# Variants of a nanobody designed against a Paenibacillus mRNA interferase

The surface covered by the binder, a nanobody (VHH), lay across several strands of an mRNA interferase from Paenibacillus and extended onto neighbouring loops and a short helix. It offered a mixture of hydrophobic side chains, charged groups and exposed backbone.

Target sequence: MAVAMEQLMNKEVKRLDMWNANLGPKRGSVQSGQRPIVVLGNDIGNKYSPVVIVAPVTSKVKKPLPTHVKVSSEEVGLYDDSIILLEQIMTIPKDQLDFKITELPKKFNDAIVKAIGISLSM

Starting nanobody sequence: EVQLVESGGGLVQPGRSLTLSCAASGFLLEDSFAGWYRQAPGKQRELVAAINRGLILYADSVKGRFTISRDNAKNSIYLQMNSLRPEDTALYYCARIRIEGDSIDVVWGQGTQVTVSS

Co-folded model of the target and the binder:
């Protein structure tokens, strides 16, 4: 308990962080589950909850949806232009976060809020 | 053929300085997201500092003490570590990070040990 709590206390998770989340092998075809995500939850939840609310990130070319938020490689220091998939919001255990990749600039918050609203009919 | 080679680790006393180097081959660091991570025994790997183009990010625990820099001519990144503390003791890794489709590709160096001890 003491070691696990120290590891959780050392893991600082903030809204608009981008992390690699290690979900292990996928069920079915047994594929590896390392996946980039953006943290969406508020920082009170991020600090005190054992879970975090996230959306996945991809650099795959996809048919545009109004729930997608485009992120240029230059704006966030990524290799390729990417998309945050706000139609795929999920909750994961905080201990499934592997390592932090980067932070989204705060200017993305309005686009993310809009895409979430569309995804959830708000 | 993509490689990252760290150097510059060692044993130092608290309050002293150390410079880590990371040389890349097989790709250009100028065009990449690269950074320094560290892992102490029994702890998770944590981001220390990262650089991509003009964006620089530091962990809160090292701000004001550590400086990341890039030399594009030598295709290398550096970590200047000042005012070292015992809690900075860790294996330090250089990494190149790339989002590829739905997954992430990370090239890790083999690591260089930094030990801060009296």
């Amino acid at each position: 308990m003491a070691v696990a709590m120290e590891q959780l206390m050392n893991k600082e998770v903030k809204r608009l962080d981008m992390w690699n989340a290690n979900l292990g092998p996928k069920r079915g075809s047994v594929q590896s589950g390392q996946r980039p995500i953006v943290v969406l939850g508020n920082d009170i939840g991020n600090k005190y909850s054992p879970v975090v609310i996230v959306a996945p990130v991809t650099s795959k070319v996809k048919k545009p949806l109004p729930t997608h938020v485009k992120v240029s490689s230059e704006e966030v220091g990524l290799y390729d232009d990417s998309i945050i998939l706000l139609e795929q919001i999920m909750t994961i255990p905080k201990d499934q976060l592997d390592f932090k990749i980067t932070e989204l600039p705060k200017k993305f918050n309005d686009a993310i809020v809009k895409a979430i609203g569309i995804s959830l009919s708000m | 053929e993509v490689q990252l080679v760290e150097s510059g680790g060692g044993l130092v006393q608290p309050g002293r300085s150390l410079t880590l180097s990371c040389a890349a081959s097989g790709f250009l660091l100028e065009d990449s997201f690269a950074g320094w991570y560290r892992q102490a025994p029994g702890k998770q790997r944590e981001l220390v500092a990262a650089i991509n183009r003009g964006l620089i990010l530091y962990a809160d625990s090292v701000k004001g003490r550590f400086t990341i820099s890039r030399d594009n001519a030598k295709n290398s990144i550096y970590l200047q570590m000042n005012s070292l503390r015992p809690e900075d003791t860790a294996l330090y890794y250089c990494a190149r990070i790339r989002i590829e489709g739905d997954s992430i590709d990370v090239v890790w160096g083999q690591g260089t040990q930094v030990t801060v001890s009296s």

All structures and binding effects were model predictions, and experiments might show otherwise. Residues were numbered sequentially along each chain, without an antibody numbering scheme. Every mutation was made in the nanobody, and each mutant was built from and compared with the incumbent, the best design up to that point.

1. Glu100 in CDR3, which only grazed target Ser59, was mutated to Leu. Predicted binding was essentially unchanged, and the starting design remained the incumbent. The leucine made marginal contact with target Ser59 and Asp80, while the backbone of binder Ile99 lost its hydrogen bond to Ser59. Position 100 probably engaged the target too little for the choice between a charged and a hydrophobic side chain to matter.

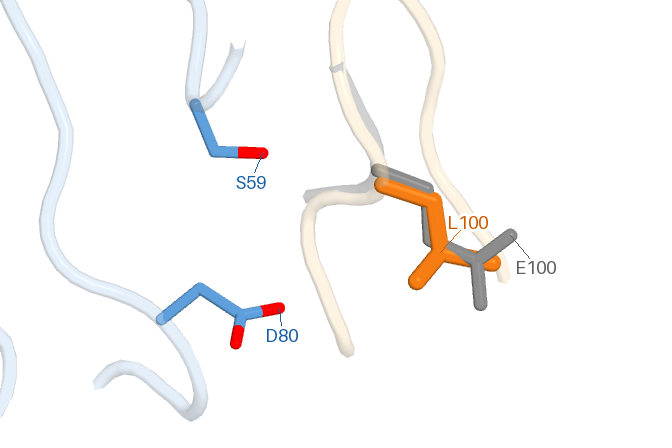
Glu100 to Leu, with the old side chain in gray, the new one in orange, and target Ser59 and Asp80 in blue. The close-ups each come from a single predicted structure, whose polar contacts are dashed; the description keeps to bonds found in a majority of the models.

2. Gly54 in CDR2, which had no persistent contact with the target, was mutated to Val. Predicted affinity was higher, and this mutant became the incumbent. The valine rested against Glu74 in the target helix, and in the framework, binder Asp60 gained contact with target Glu12 and a salt bridge to target Lys14. A compact branched side chain plausibly added packing where glycine offered none, and it may also have steadied the loop.

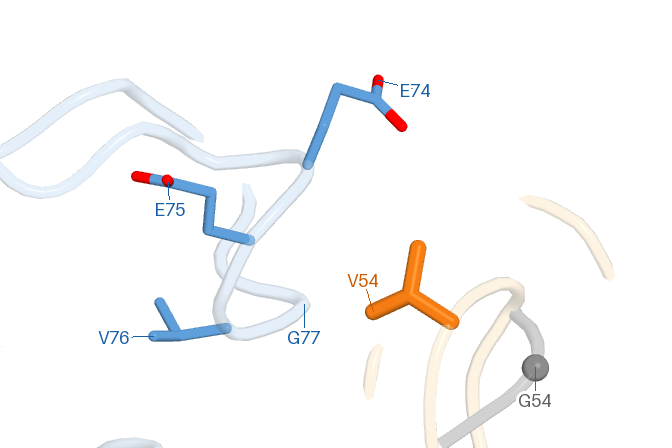
Gly54 to Val, shown with target Glu74, Glu75, Val76 and Gly77.

3. Ser103 to Ala altered a CDR3 residue at the fringe of target Gln34 and Pro36. The predicted effect was neutral, so the incumbent was retained. Alanine brushed the same residues just as lightly, suggesting that the serine hydroxyl had contributed little.

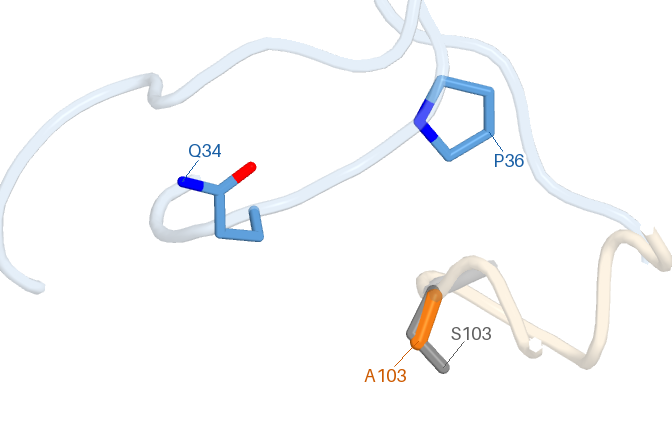
Ser103 to Ala, beside target Gln34 and Pro36.

4. Asn52 in CDR2, which lay against target Gly77 and hydrogen-bonded to its backbone, was mutated to Ala. Predicted binding stayed about the same, and the mutation was not kept. Alanine preserved the contact with Gly77 without the hydrogen bond. Among other shifts, binder Asp60 lost its packing against target Glu12 and its salt bridge to Lys14. The asparagine's bond may have been worth little because a polar group must give up bonds to water to form one across an interface.

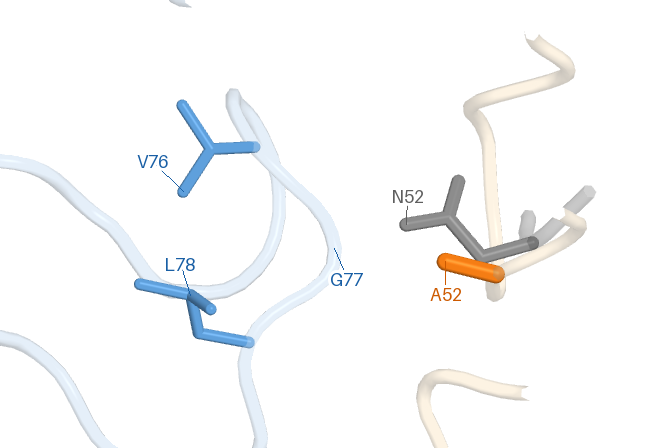
Asn52 to Ala, with target Val76, Gly77 and Leu78.

5. Ser32 to Tyr changed a CDR1 residue that had no stable partner on the target. Predicted binding was improved, and the mutant, which also carried Val54, took over as incumbent. The new ring packed against target Tyr79, as did the neighbouring binder Asp31. Binder Ile99 lost contact with target Leu78, and binder Asp60 lost its salt bridge. The gain most likely arose because a large aromatic side chain could reach a target ring that serine had not engaged.

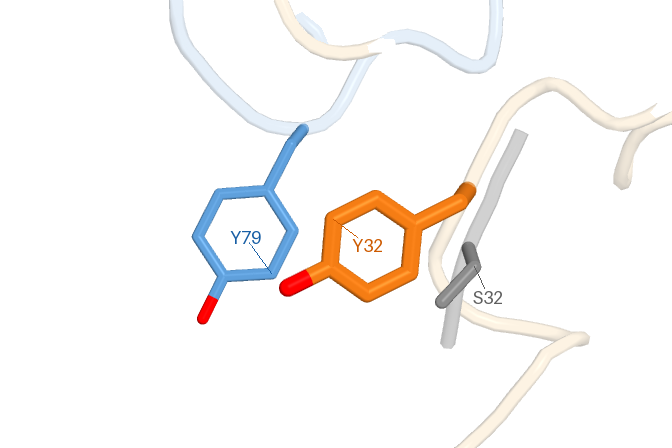
Ser32 to Tyr, next to target Tyr79.

6. Ile99 in CDR3 was mutated to Leu. The isoleucine had contacted target Met18 and Pro36, with its backbone hydrogen-bonded to target Ser59. Predicted affinity was lower, and Ile99 was retained. Leucine touched target Pro36 and Leu78 but gave up Met18 and the backbone bond, and binder Asp31 lost contact with target Tyr79. Since mutant 1 had lost the same hydrogen bond without evident cost, side-chain shape was the likelier cause: isoleucine branches closer to the backbone and may have fitted this site better.

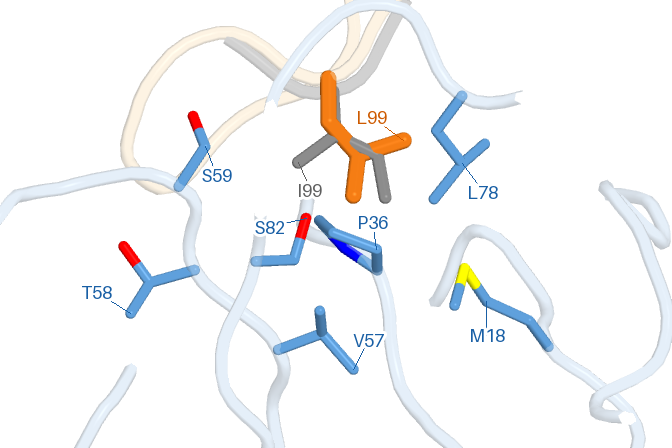
Ile99 to Leu, among target residues including Met18, Pro36, Ser59 and Leu78.

7. Tyr32, which lay against target Tyr79, was mutated to Trp. This left predicted binding about where it had been, and tyrosine stayed in the incumbent. Tryptophan also packed against Tyr79, although binder Asp31 no longer did, and binder Asp60 regained its salt bridge to target Lys14. Either aromatic ring appeared able to supply the contact, with no advantage from the larger one.

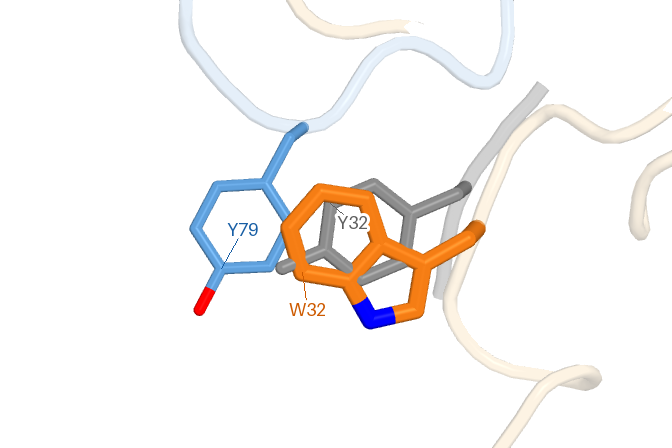
Tyr32 to Trp, shown with target Tyr79.

8. Phe33 in CDR1, in contact with target Ile101 and Thr102, was mutated to Leu. The predicted effect was positive, and Leu33 joined Tyr32 and Val54 in the incumbent. Leucine kept the same partners. In CDR3, binder Ile104 gained contact with target Phe99 and lost it with Pro36, while binder Ile97 parted from target Ile101. The contacts did not clearly explain the gain, though removing the bulky ring may have let the loops settle more comfortably.

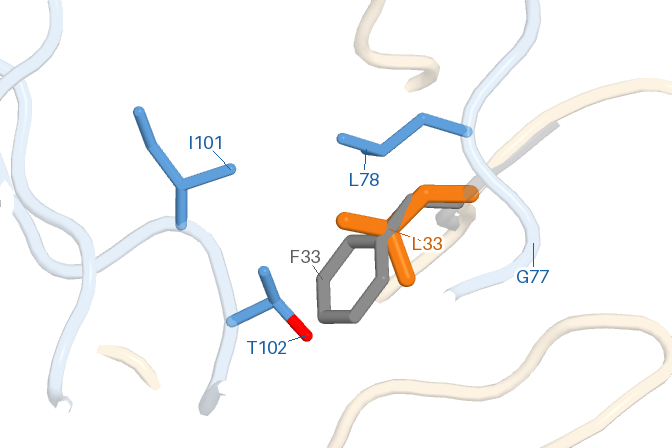
Phe33 to Leu, with target Gly77, Leu78, Ile101 and Thr102.

9. Arg98 to Glu replaced a CDR3 residue that packed against target Tyr79 and formed a salt bridge with target Asp80. Predicted binding was greatly reduced, and the incumbent stood. Glutamate still touched Tyr79, but the salt bridge was gone, and binder Tyr37 no longer packed against target Phe99. The charge reversal probably replaced attraction to Asp80 with repulsion, although this mutant could not separate the cost of losing arginine from that of adding an acid.

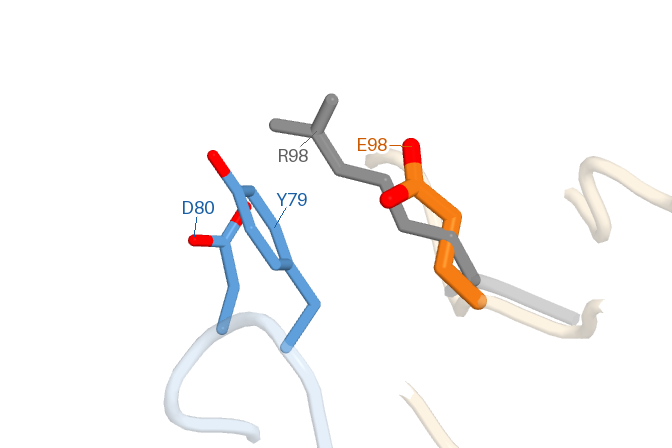
Arg98 to Glu, beside target Tyr79 and Asp80.

10. Leu33, which rested on target Ile101 and Thr102, was mutated to Asn. Predicted affinity was comparable, and leucine was kept. Asparagine only skimmed target Gly77, Leu78 and Thr102. Binder Ile97 gained contact with target Phe99 and Ile101, and binder Val54 with target Gly77, while binder Ile104 lost contact with Phe99. These shifts may have compensated for the lost packing. Because a polar residue served about as well as leucine, the gain in mutant 8 probably owed more to removing the ring than to leucine's own contacts.

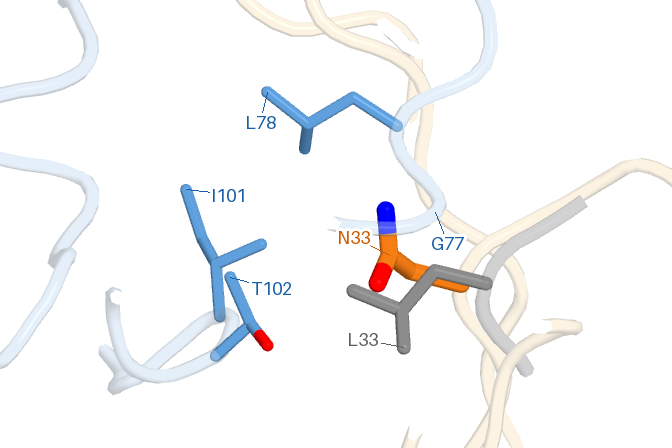
Leu33 to Asn, with target Gly77, Leu78, Ile101 and Thr102.

11. Ser103, still in only glancing contact with target Gln34 and Pro36, was mutated to Thr. No appreciable change in binding was predicted, and the mutation was not carried forward. Threonine hydrogen-bonded to the backbone of Gln34. Binder Arg53 also gained contact with target Gly77 and hydrogen bonds to the backbone of target Ser73 and Leu78. These additional bonds may have done little more than replace interactions with water.

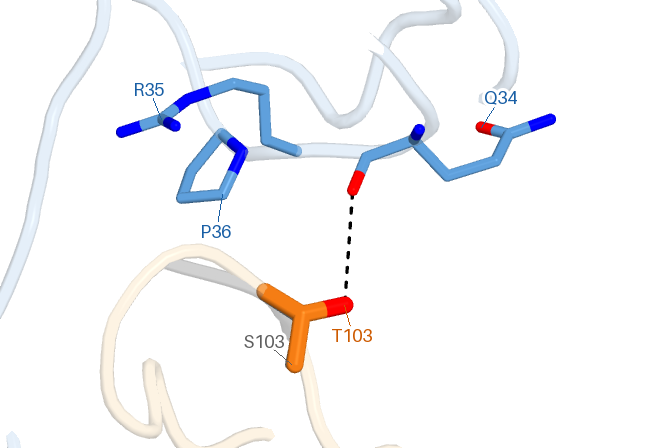
Ser103 to Thr, near target Gln34, Arg35 and Pro36.

12. Gly101 in CDR3, whose backbone hydrogen-bonded to target Thr58 and Ser59, was mutated to Thr. The predicted effect was negative, so glycine was retained. Threonine kept backbone bonds to both residues, bonded to Ser59 through its side chain and touched target Lys60, but the bond between the two main chains at Ser59 disappeared. The adjacent binder Asp102 lost its hydrogen bond to Thr58 as well as its packing and salt bridge with Lys60. Making room for a side chain seemed to have disrupted a polar network worth more than the new contacts.

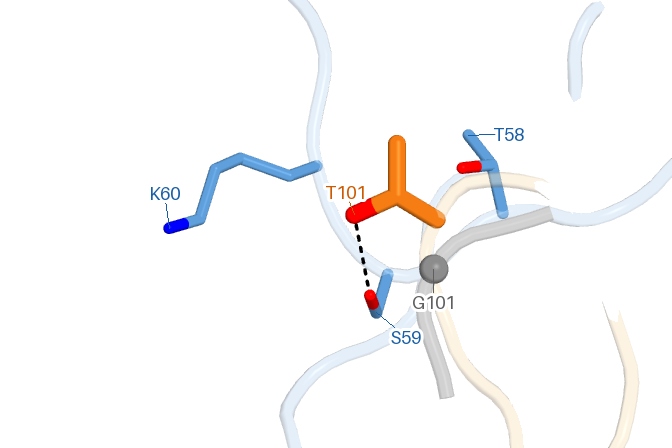
Gly101 to Thr, shown with target Thr58, Ser59 and Lys60.

13. Leu55 to Phe altered a CDR2 residue that lightly brushed target Val76, Thr102 and Glu103. Predicted binding was effectively unchanged, as was the incumbent. The ring packed against Val76, and binder Arg53 gained the same interactions as in mutant 11. The contacts did not reveal why this closer engagement brought no benefit.

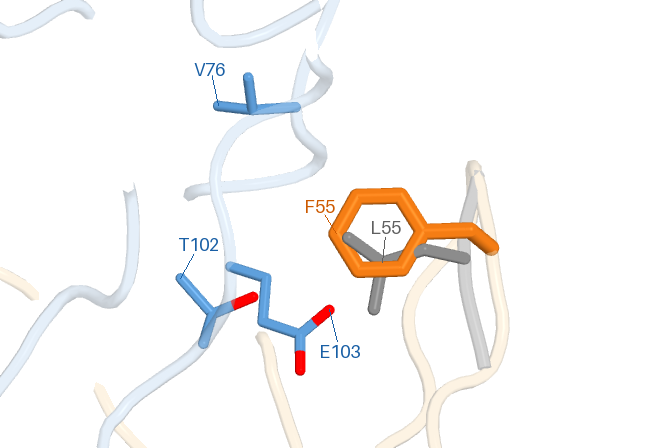
Leu55 to Phe, with target Val76, Thr102 and Glu103.

14. Asn52, which now hydrogen-bonded to the backbone of target Val76 and Gly77 and lay against the latter, was mutated to Ser. Predicted affinity was similar, and asparagine stayed. Serine kept the bond to Val76 and the packing against Gly77, while binder Leu55, Ile97 and Ile99 gained contact with target Val76, Ile101 and Leu78, respectively. Together with mutant 4, this suggested that a small residue sufficed here, with or without hydrogen bonds.

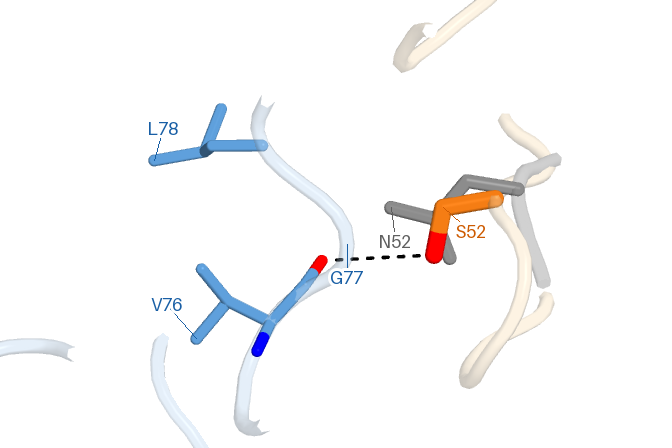
Asn52 to Ser, beside target Val76, Gly77 and Leu78.

15. Val54, which in the incumbent had come to rest against target Val76, was mutated to His. Predicted binding was reduced, and the mutant was set aside. Histidine packed against target Glu74 instead, and binder Ile99 gained contact with target Leu78. Valine had also touched Glu74 in mutant 2, so merely reaching that residue was apparently not enough. Its advantage over both glycine and histidine pointed to a preference for a compact hydrophobic group beside the helix.

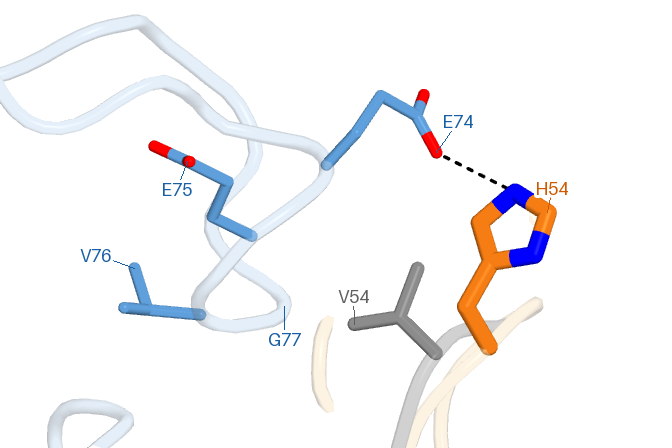
Val54 to His, with target Glu74, Glu75, Val76 and Gly77.

16. Leu57 in CDR2, which packed against target Thr102 and Glu103, was mutated to Lys. The mutant had lower predicted affinity and did not replace the incumbent. Lysine formed a salt bridge with Glu103 but lost the packing against both residues. An ion pair, which is costly to desolvate and restrains a flexible side chain, probably could not repay the loss of leucine's close fit.

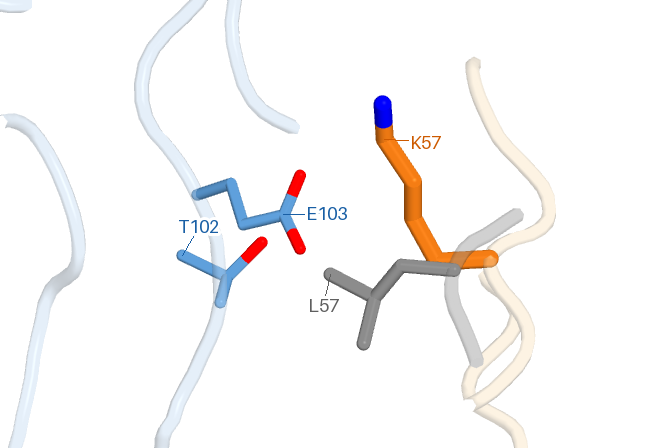
Leu57 to Lys, next to target Thr102 and Glu103.

The best design overall was mutant 8, which combined Gly54 to Val, Ser32 to Tyr and Phe33 to Leu. Its predicted binding was greatly improved over that of the starting design, and its interface was modelled with confidence.

Final nanobody sequence: EVQLVESGGGLVQPGRSLTLSCAASGFLLEDYLAGWYRQAPGKQRELVAAINRVLILYADSVKGRFTISRDNAKNSIYLQMNSLRPEDTALYYCARIRIEGDSIDVVWGQGTQVTVSS

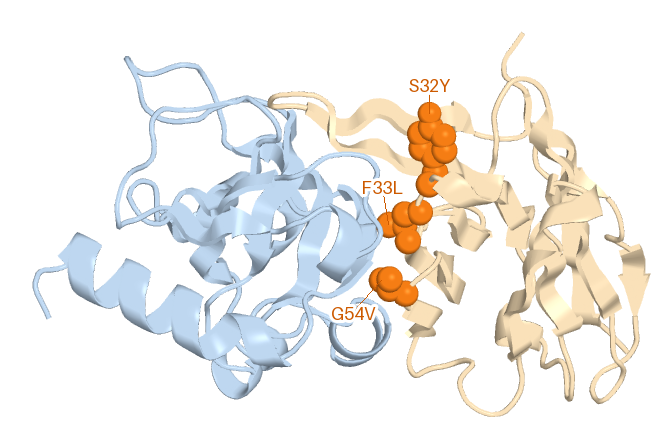
The whole final complex, with the target in pale blue, the binder in pale orange and the side chains that differ from the start as orange spheres.

Taken together, the predictions favored a binder that engaged the target loop bearing Tyr79 and Asp80 with an aromatic residue at position 32, either Tyr or Trp, and with arginine at 98. Further along CDR3, they favored isoleucine at 99 against target Met18 and Pro36, and glycine at 101, which appeared to let binder Asp102 reach target Thr58 and Lys60. In CDR2, aliphatic side chains were preferred, with valine at 54 beside the target helix and leucine at 57 on target Thr102 and Glu103. Position 33 was better served by a residue smaller than phenylalanine. Binder Tyr37, Ile104, Val106 and Trp108 formed a hydrophobic cluster around target Phe99, although no mutant tested their importance.

Binder positions 52, 55, 100 and 103 tolerated the substitutions tried, and a new hydrogen bond or salt bridge was no guarantee of higher predicted affinity. The predictions disfavored leucine at 99, threonine at 101, histidine at 54, lysine at 57 and, most strongly, glutamate at 98 facing target Asp80.